A binder for this Peptidase S1 domain-containing protein from Laurasiatheria faces a mixed chemical problem. The site consists largely of loops, where prolines and other nonpolar residues lie among acidic and basic side chains. A partner must cover the nonpolar surface while compensating the polar groups it takes out of water. Here the partner is a 78-residue minibinder, and every structure and binding outcome described comes from computation rather than measurement.

Target sequence: MLPVLLPPLLLLLLRPRLTEAYSRKDPATWPWQASIFLDSRYRCEGALISPEWVLTSASCFGSWPLALFSVTLGPDRLALDTCGSKASVEALLLSPGGPKASGSGALALARLARPPSLSSAIWPIPLATRPQGRVCWAQGFDPDLDPHAPPPRLESTPLRLLHTNTCRDTFRLQPDCPDLQALLPKGSRCAIAPTGPAQLVVSDGSPLVCFQASSWRLEGVMTWGPCSRPGLPEVYTRACPLISWIRETVSNATFDTSAKMHSWDRPRTRQRRQ

Starting binder sequence: MKYYEIRVRGKNKEEKRALKYVAFKINLREPGADVKIDKEDENSVLYHILLSLEEAYEFYKKMIMSFFGDVSVREIEE

Modelled complex:
Amino acid sequence: MLPVLLPPLLLLLLRPRLTEAYSRKDPATWPWQASIFLDSRYRCEGALISPEWVLTSASCFGSWPLALFSVTLGPDRLALDTCGSKASVEALLLSPGGPKASGSGALALARLARPPSLSSAIWPIPLATRPQGRVCWAQGFDPDLDPHAPPPRLESTPLRLLHTNTCRDTFRLQPDCPDLQALLPKGSRCAIAPTGPAQLVVSDGSPLVCFQASSWRLEGVMTWGPCSRPGLPEVYTRACPLISWIRETVSNATFDTSAKMHSWDRPRTRQRRQ
Amino acid sequence: MKYYEIRVRGKNKEEKRALKYVAFKINLREPGADVKIDKEDENSVLYHILLSLEEAYEFYKKMIMSFFGDVSVREIEE
Repeated sequence: MLPVLLPPLLLLLLRPRLTEAYSRKDPATWPWQASIFLDSRYRCEGALISPEWVLTSASCFGSWPLALFSVTLGPDRLALDTCGSKASVEALLLSPGGPKASGSGALALARLARPPSLSSAIWPIPLATRPQGRVCWAQGFDPDLDPHAPPPRLESTPLRLLHTNTCRDTFRLQPDCPDLQALLPKGSRCAIAPTGPAQLVVSDGSPLVCFQASSWRLEGVMTWGPCSRPGLPEVYTRACPLISWIRETVSNATFDTSAKMHSWDRPRTRQRRQ
Repeated sequence: MKYYEIRVRGKNKEEKRALKYVAFKINLREPGADVKIDKEDENSVLYHILLSLEEAYEFYKKMIMSFFGDVSVREIEE
């Protein structure tokens, strides 16, 4: 429909395009996005990082028998009839820090039985080699939707990454949160939704992805934070410190192994850390 | 068998919005949870949350009581 419509539609056409990129991500067609079900009940999200491995939060699996879990991929992965690619989980490995999932930030690698065929709609995401950007993205649920109705749609939400000290200070100001002294687990960081509309509920295991060097990169995986209050930051575990564990486990990974992925120093300054 | 009850009211529009967020998150995270709206109107909502795990109860009880003023909790023996 072109600008021949009534004056209100003309005013709509004059709207700033600042939110356009946000709405274009609304049909959450991220090819790496995986949804994890426990006995047909939605449980968590995860990131496809190789043709057969999904990276997610260890909390998604708990102590339940692995046979009860299934993973769906593709654009219809949450549909009632589950028309997306569906796989069972044949192996599960926990990140270093113990099989007890002792830290709330522990990650898990789930190997899919009979991996799905890769396509433009199902494709692994490369891991980020450095913490980057000021704004990254995750998918979440609108809390106004009925969580017991047919699975609500995931929507994309921008999240602003916080420096570790800011993240700690934010949670330190919340003394009533019961796991403040368990603290942010080692390797955890925070990301905060912008102010304004109701904050989306980001599931455990959700990929936190950043657009960098003309491609999407996996910054980390959303995990259980110290508090579930609206307006507080979401907590994620960075993928980068776990790359050695992932490489040891995922021999056929689709990592972006370019020369830049082997440089953990920031390339712009060459300052040795330290 | 024990289970644990949290009843919580969001008394105004801001609390109602915050409580819907918290309740949705509990429903996602706690597979044994029973999360229901007992009453809802334009400016308020009353939730009834049943939990089967003591660790989840202790966590959510403390968090909910720190954020909402109208909360009651109890343990229930079958």

The binder's first helix supplies most of the starting interface. Its Y21, F24 and L28 lie against a target surface that includes F141, P143 and V201, while its K25 and R29 form salt bridges with target E234 and D204, respectively. The second helix rests near target P178, W224 and P230. Each variant is made from, and compared with, the best design so far, called the incumbent.

## Variant 1

Changing L to Y at position 28 and A to D at position 33 is predicted to diminish binding greatly. The leucine nestles against target Y42 and F141, whereas the tyrosine only grazes target R41 and R43, and the binder shifts. The aspartate, in a loop, finds no stable partner. The tyrosine may fit poorly, but its effect is not isolated.

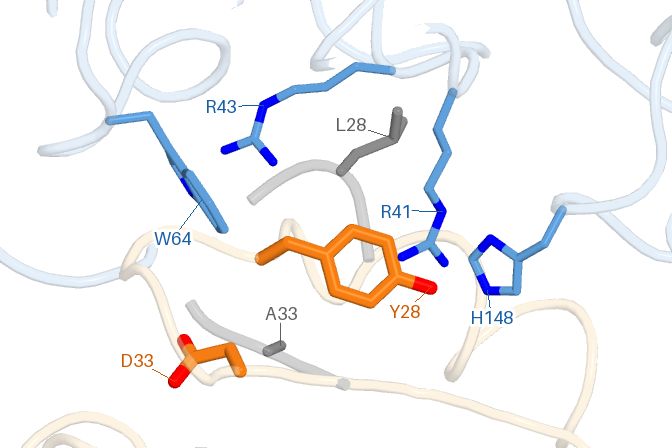
L to Y at position 28 and A to D at position 33, with the old binder overlaid on the new pose, old side chains gray, new ones orange, and target R41, R43, W64 and H148 blue. Only one of the repeated predictions is pictured each time, with dashes for its possible hydrogen bonds; some don't hold up in repeat predictions, and the text doesn't count them.

## Variant 2

Y to Q at position 21, L to P at position 28 and F to M at position 67 are together strongly disfavored by the calculation. No reliable binding arrangement emerges. All three original residues cover target surface, and proline, lacking a backbone NH, may also disturb the first helix.

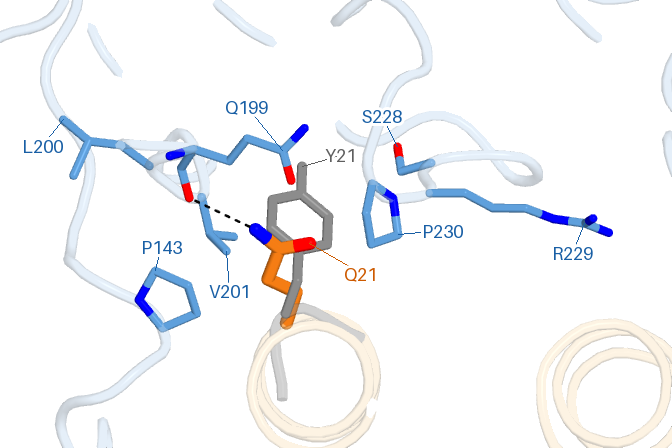
Y to Q at position 21, with target Q199, V201 and P230.

## Variant 3

With Y to H at position 21, F to M at position 24 and F to W at position 67, the design scores about level with the incumbent. Histidine trades the tyrosine's hydrogen bonds to target Q199 and E234 for one to the target L200 backbone. Methionine still meets target P143 and V201, and tryptophan still meets target R229, suggesting an even exchange.

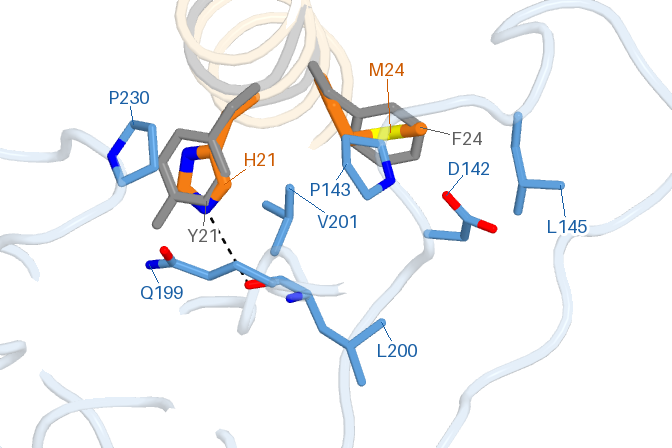
Y to H at position 21 and F to M at position 24, with target P143, L200 and V201.

## Variant 4

F to W at position 24 with R to W at position 29 leaves predicted binding essentially unchanged. Binder W24 adds hydrogen bonds to the backbone of target P143 and L145. Binder W29 lies against target W224 but gives up the salt bridge to target D204. A gain and a loss may cancel.

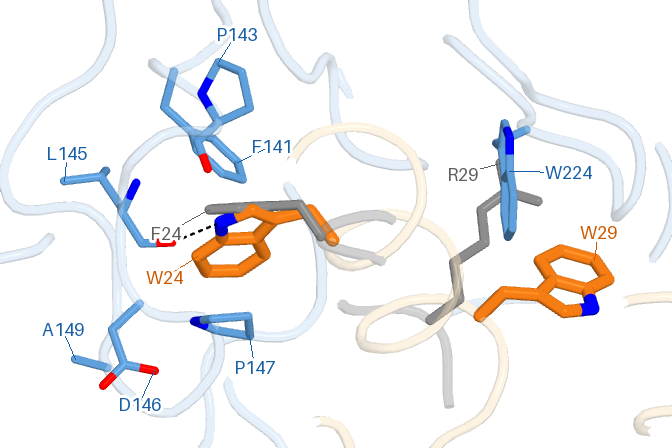
F to W at position 24 and R to W at position 29, with target P143, L145 and W224.

## Variant 5

A to L at position 18 with R to M at position 29 is predicted to destabilize the complex greatly. Leucine touches target P230, as alanine does. Methionine reaches target D204 but cannot pair with its charge. That loss may go uncompensated here, although the bulkier leucine could also be responsible.

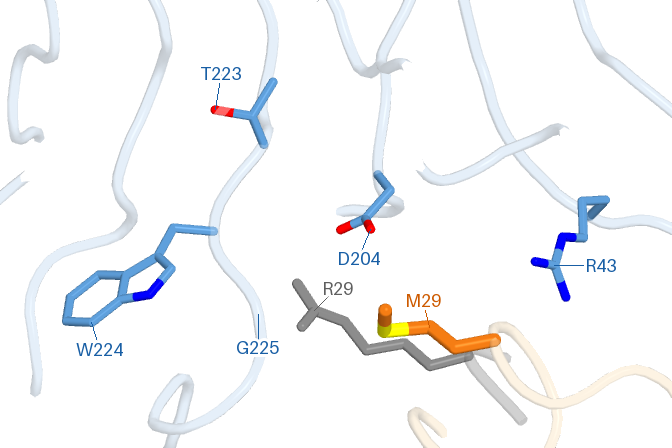
R to M at position 29, with target R43, D204 and W224.

## Variant 6

Combining A to L at position 18 with A to W at position 33 gives a design that scores far below the incumbent. The alanines lie by target P230 and R41, respectively. Larger groups might crowd these spots, but there is no dependable model of the complex in which to check.

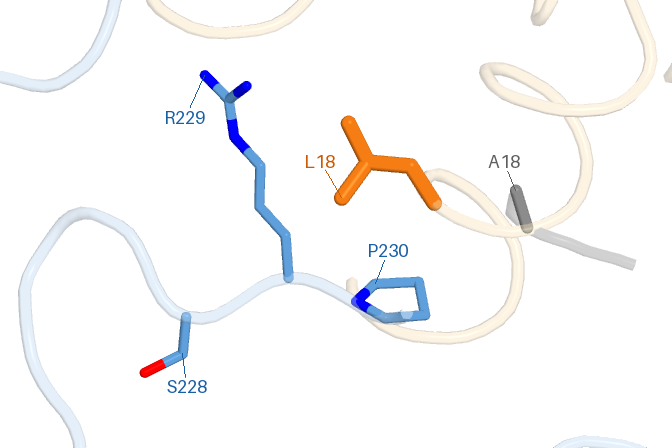
A to L at position 18, with target S228, R229 and P230.

## Variant 7

A binder carrying Y to H at position 21 and M to Q at position 63 is predicted to bind worse. Histidine loses the hydrogen bond to target E234, while glutamine exchanges packing against target S228 for a hydrogen bond to the target P226 backbone. Since variant 3 tolerates this histidine, the glutamine or the combination may be at fault.

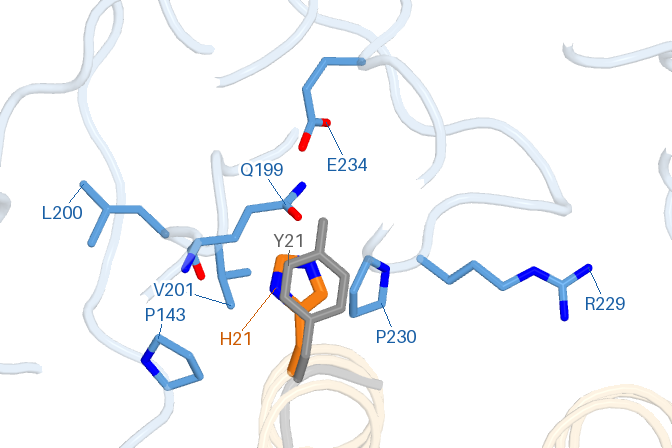
Y to H at position 21, with target Q199, V201 and E234.

## Variant 8

The calculation strongly disfavors Y to K at position 21 with F to Y at position 24. It cannot place the binder with confidence. One possible cause is that lysine replaces a ring lying on target V201 and P230 with a positive charge, one helical turn from binder K25.

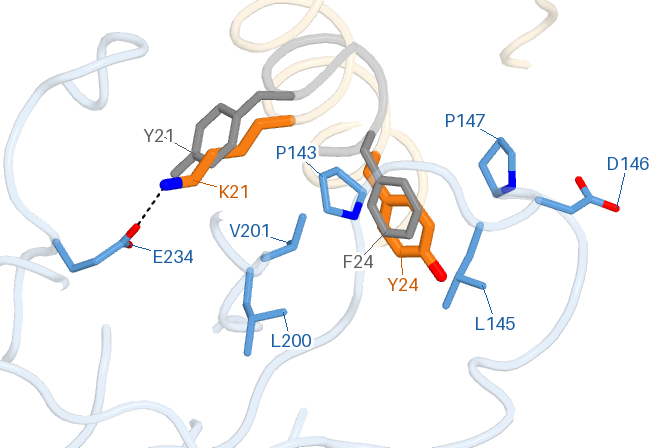
Y to K at position 21 and F to Y at position 24, with target P143, V201 and E234.

## Variant 9

N to Q at position 27, L to N at position 28 and Y to L at position 60 are predicted to diminish binding sharply. The binder's placement becomes uncertain. Polar asparagine is plausibly a poor substitute for leucine against the rings of target Y42 and F141, though the other mutations may contribute.

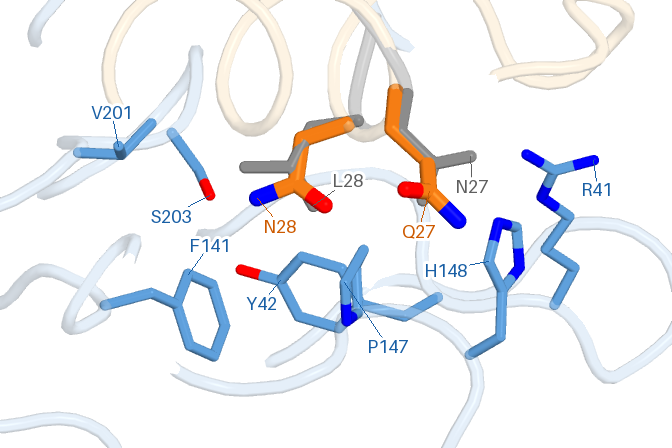
N to Q at position 27 and L to N at position 28, overlaid on the earlier pose, with target Y42, F141 and H148.

## Variant 10

With E to R at position 30 and A to S at position 33, the binder is predicted to bind far worse. No trustworthy complex results. Both original loop residues only brush target R41, so their contacts explain little, and repulsion between the arginines is only a conjecture.

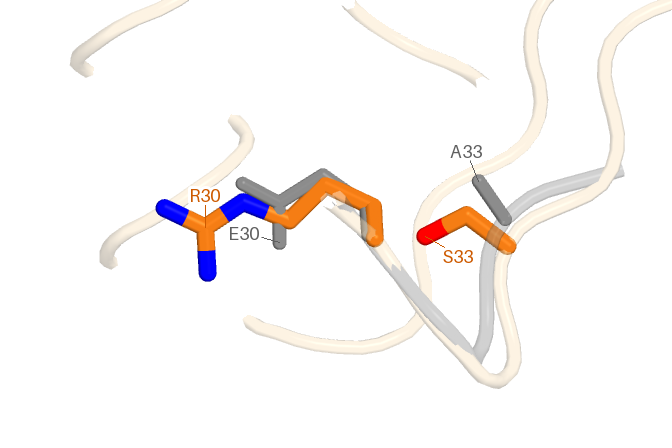
E to R at position 30 and A to S at position 33, overlaid on the earlier pose, with no target residue near enough to draw.

## Variant 11

F to Y at position 24 with F to W at position 67 scores below the incumbent. Tyrosine keeps the phenylalanine's contacts and adds target L145, but makes no hydrogen bond to the target. Tryptophan retains target R229 and loses P230. Because variant 3 tolerates that tryptophan, burial of an unpaired hydroxyl is a possible explanation.

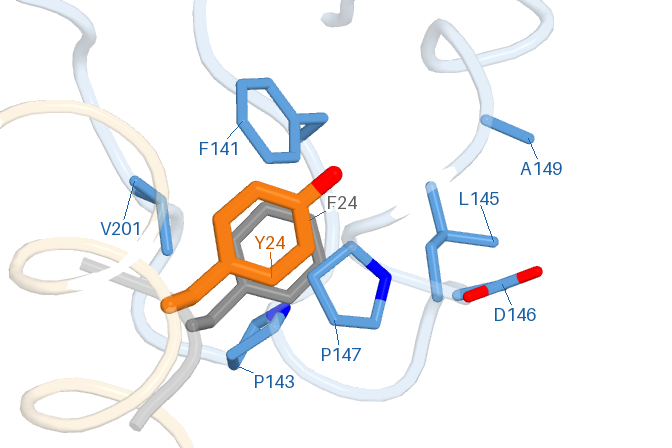
F to Y at position 24, with target F141, P143, L145 and P147.

## Variant 12

N to Y at position 27 with M to K at position 65 is predicted to boost binding greatly. The asparagine touches target P147 and hydrogen-bonds to target H148. Tyrosine spreads across both and target R41, with which it also forms a backbone hydrogen bond, while binder D34 gains a hydrogen bond to target H148. Position 65 makes no lasting contact before or after, so the broad ring is the likelier cause. Both mutations pass into the new incumbent.

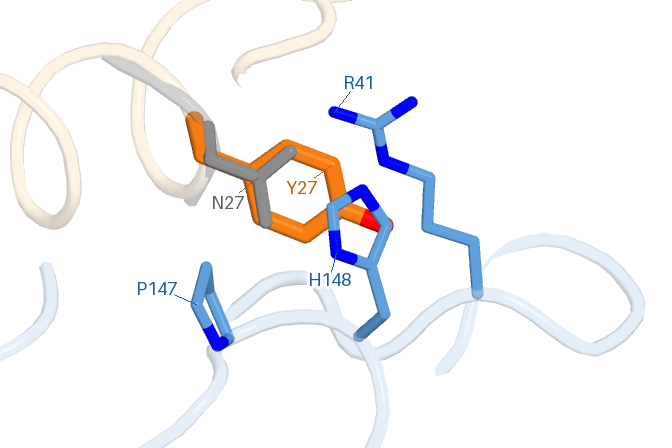
N to Y at position 27, with target R41, P147 and H148.

## Variant 13

R to M at position 17, F to L at position 59 and Y to T at position 60 are together neither favored nor disfavored. Methionine abandons the incumbent's salt bridges to target D142 and D144, leucine gains contact with target P178, and threonine loses a marginal touch on target S228. Those salt bridges may contribute little, as is common when water competes for the charges.

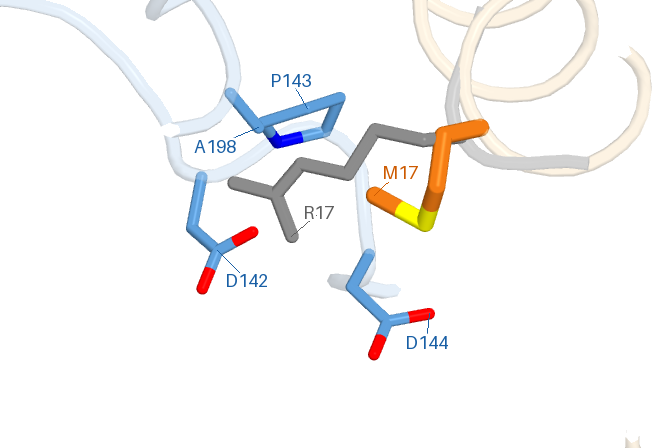
R to M at position 17, with target D142, P143 and D144.

## Variant 14

F to Y at position 24, K to L at position 25 and Y to H at position 27 are predicted to destabilize the complex severely. Leucine still touches target V201, but loses the lysine's salt bridge to target E234 and its hydrogen bond to the target V202 backbone. Binder Y21 also releases E234, and histidine no longer packs against target R41. Leaving the carboxylate without these partners may be costly, though no mutation is tested alone.

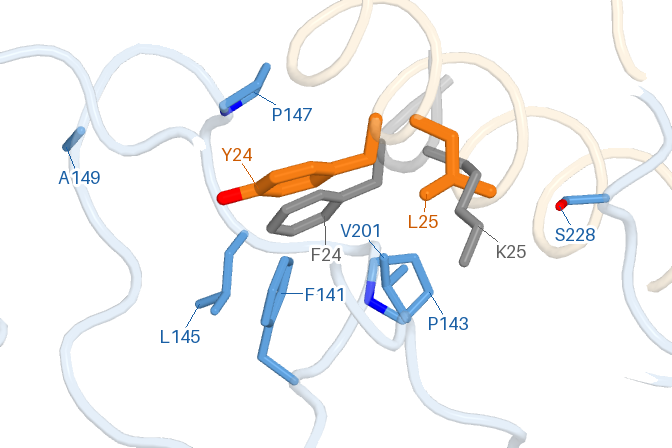
F to Y at position 24 and K to L at position 25, with target F141, V201 and S228.

## Variant 15

F to H at position 24, H to T at position 48 and E to K at position 55 are together favored by the calculation. The new histidine preserves most of the phenylalanine's packing and adds hydrogen bonds to the backbone of target P143 and L145. Positions 48 and 55 have no persistent target contact, so the gain probably comes from a ring that also satisfies the loop's polar groups. All three mutations join the incumbent.

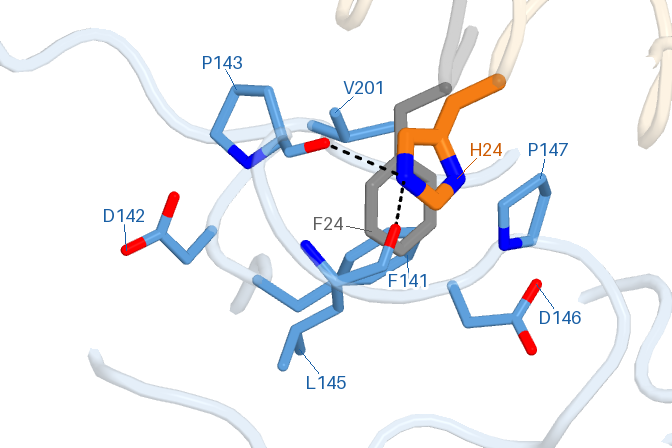
F to H at position 24, with target F141, P143, L145 and P147.

## Variant 16

Y to R at position 21 with Y to E at position 27 scores far below the incumbent. The calculation finds no convincing way to seat the binder. Both mutations replace rings resting on target prolines, including P230 and P147, with flexible charged groups that are probably harder to bury.

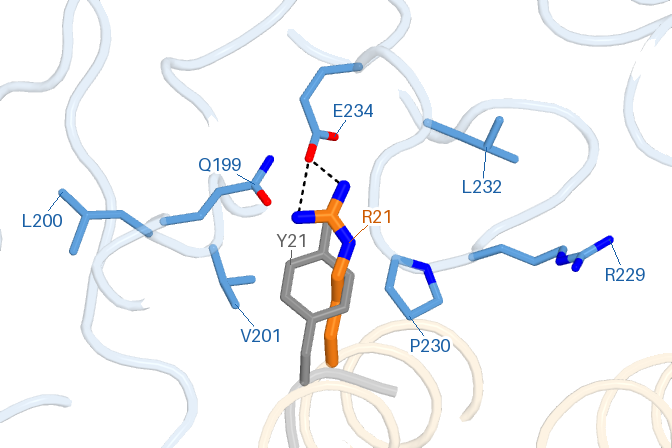
Y to R at position 21, with target V201, R229, P230 and E234.

## Variant 17

R to M at position 17 with Y to I at position 21 is predicted to bind about as well as the incumbent. Both new residues touch only target P143, giving up polar links to target D142, D144 and E234. New contacts from binder A18, L28 and P31 to target P230, R43 and W64, respectively, may compensate. The incumbent stays.

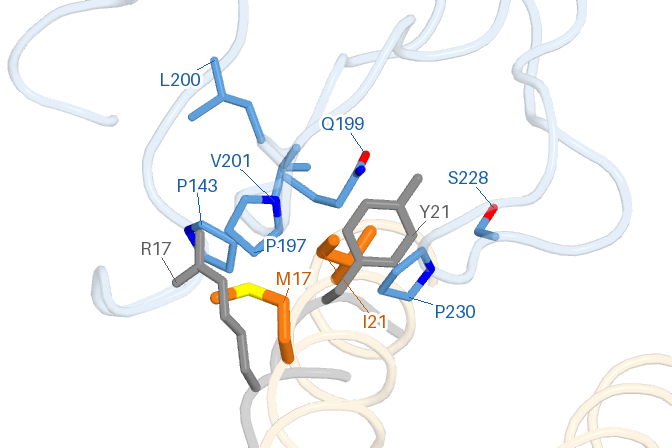
R to M at position 17 and Y to I at position 21, with target P143, V201 and P230.

## The resulting design

The best design is variant 15, which is predicted to bind far better than the starting binder and has a confidently modelled interface. It carries the new residues H24, Y27, T48, K55 and K65.

Final binder sequence: MKYYEIRVRGKNKEEKRALKYVAHKIYLREPGADVKIDKEDENSVLYTILLSLEKAYEFYKKMIKSFFGDVSVREIEE

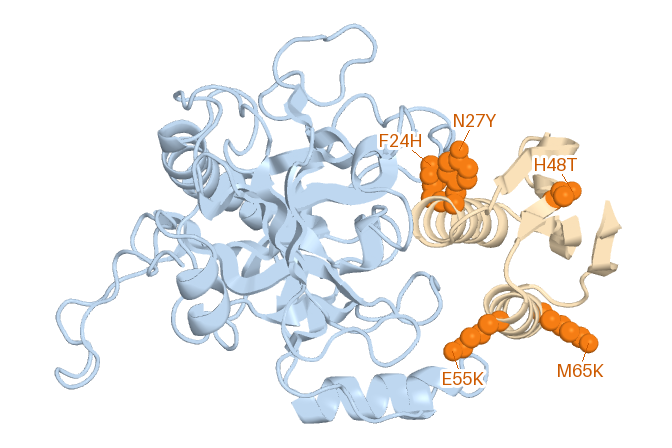
The final complex, with the target pale blue, the binder pale orange and side chains that differ from the start as orange spheres.

Because mutations are always tested in groups, preferences at single positions remain inferences. The predictions favor an interface carried by binder positions 21, 24, 25, 27, 28 and 29, supported by second-helix residues such as M63 and F67. Position 24 suits a ring that can hydrogen-bond to the target backbone, such as histidine, and position 27 suits a broad tyrosine over target R41, P147 and H148. Leucine is worth keeping at 28, as are positive charges at 25 and 29 opposite target E234 and D204, although tryptophan at 29 is tolerated alongside tryptophan at 24. Position 21 accepts tyrosine and, in some combinations, histidine or isoleucine, while the charge at 17 appears dispensable.

The predictions disfavor combinations that put lysine, arginine or glutamine at 21, tyrosine at 24, or leucine at 18 or 25. They likewise argue against the tested replacements of binder L28 and of the loop residues at 30 and 33.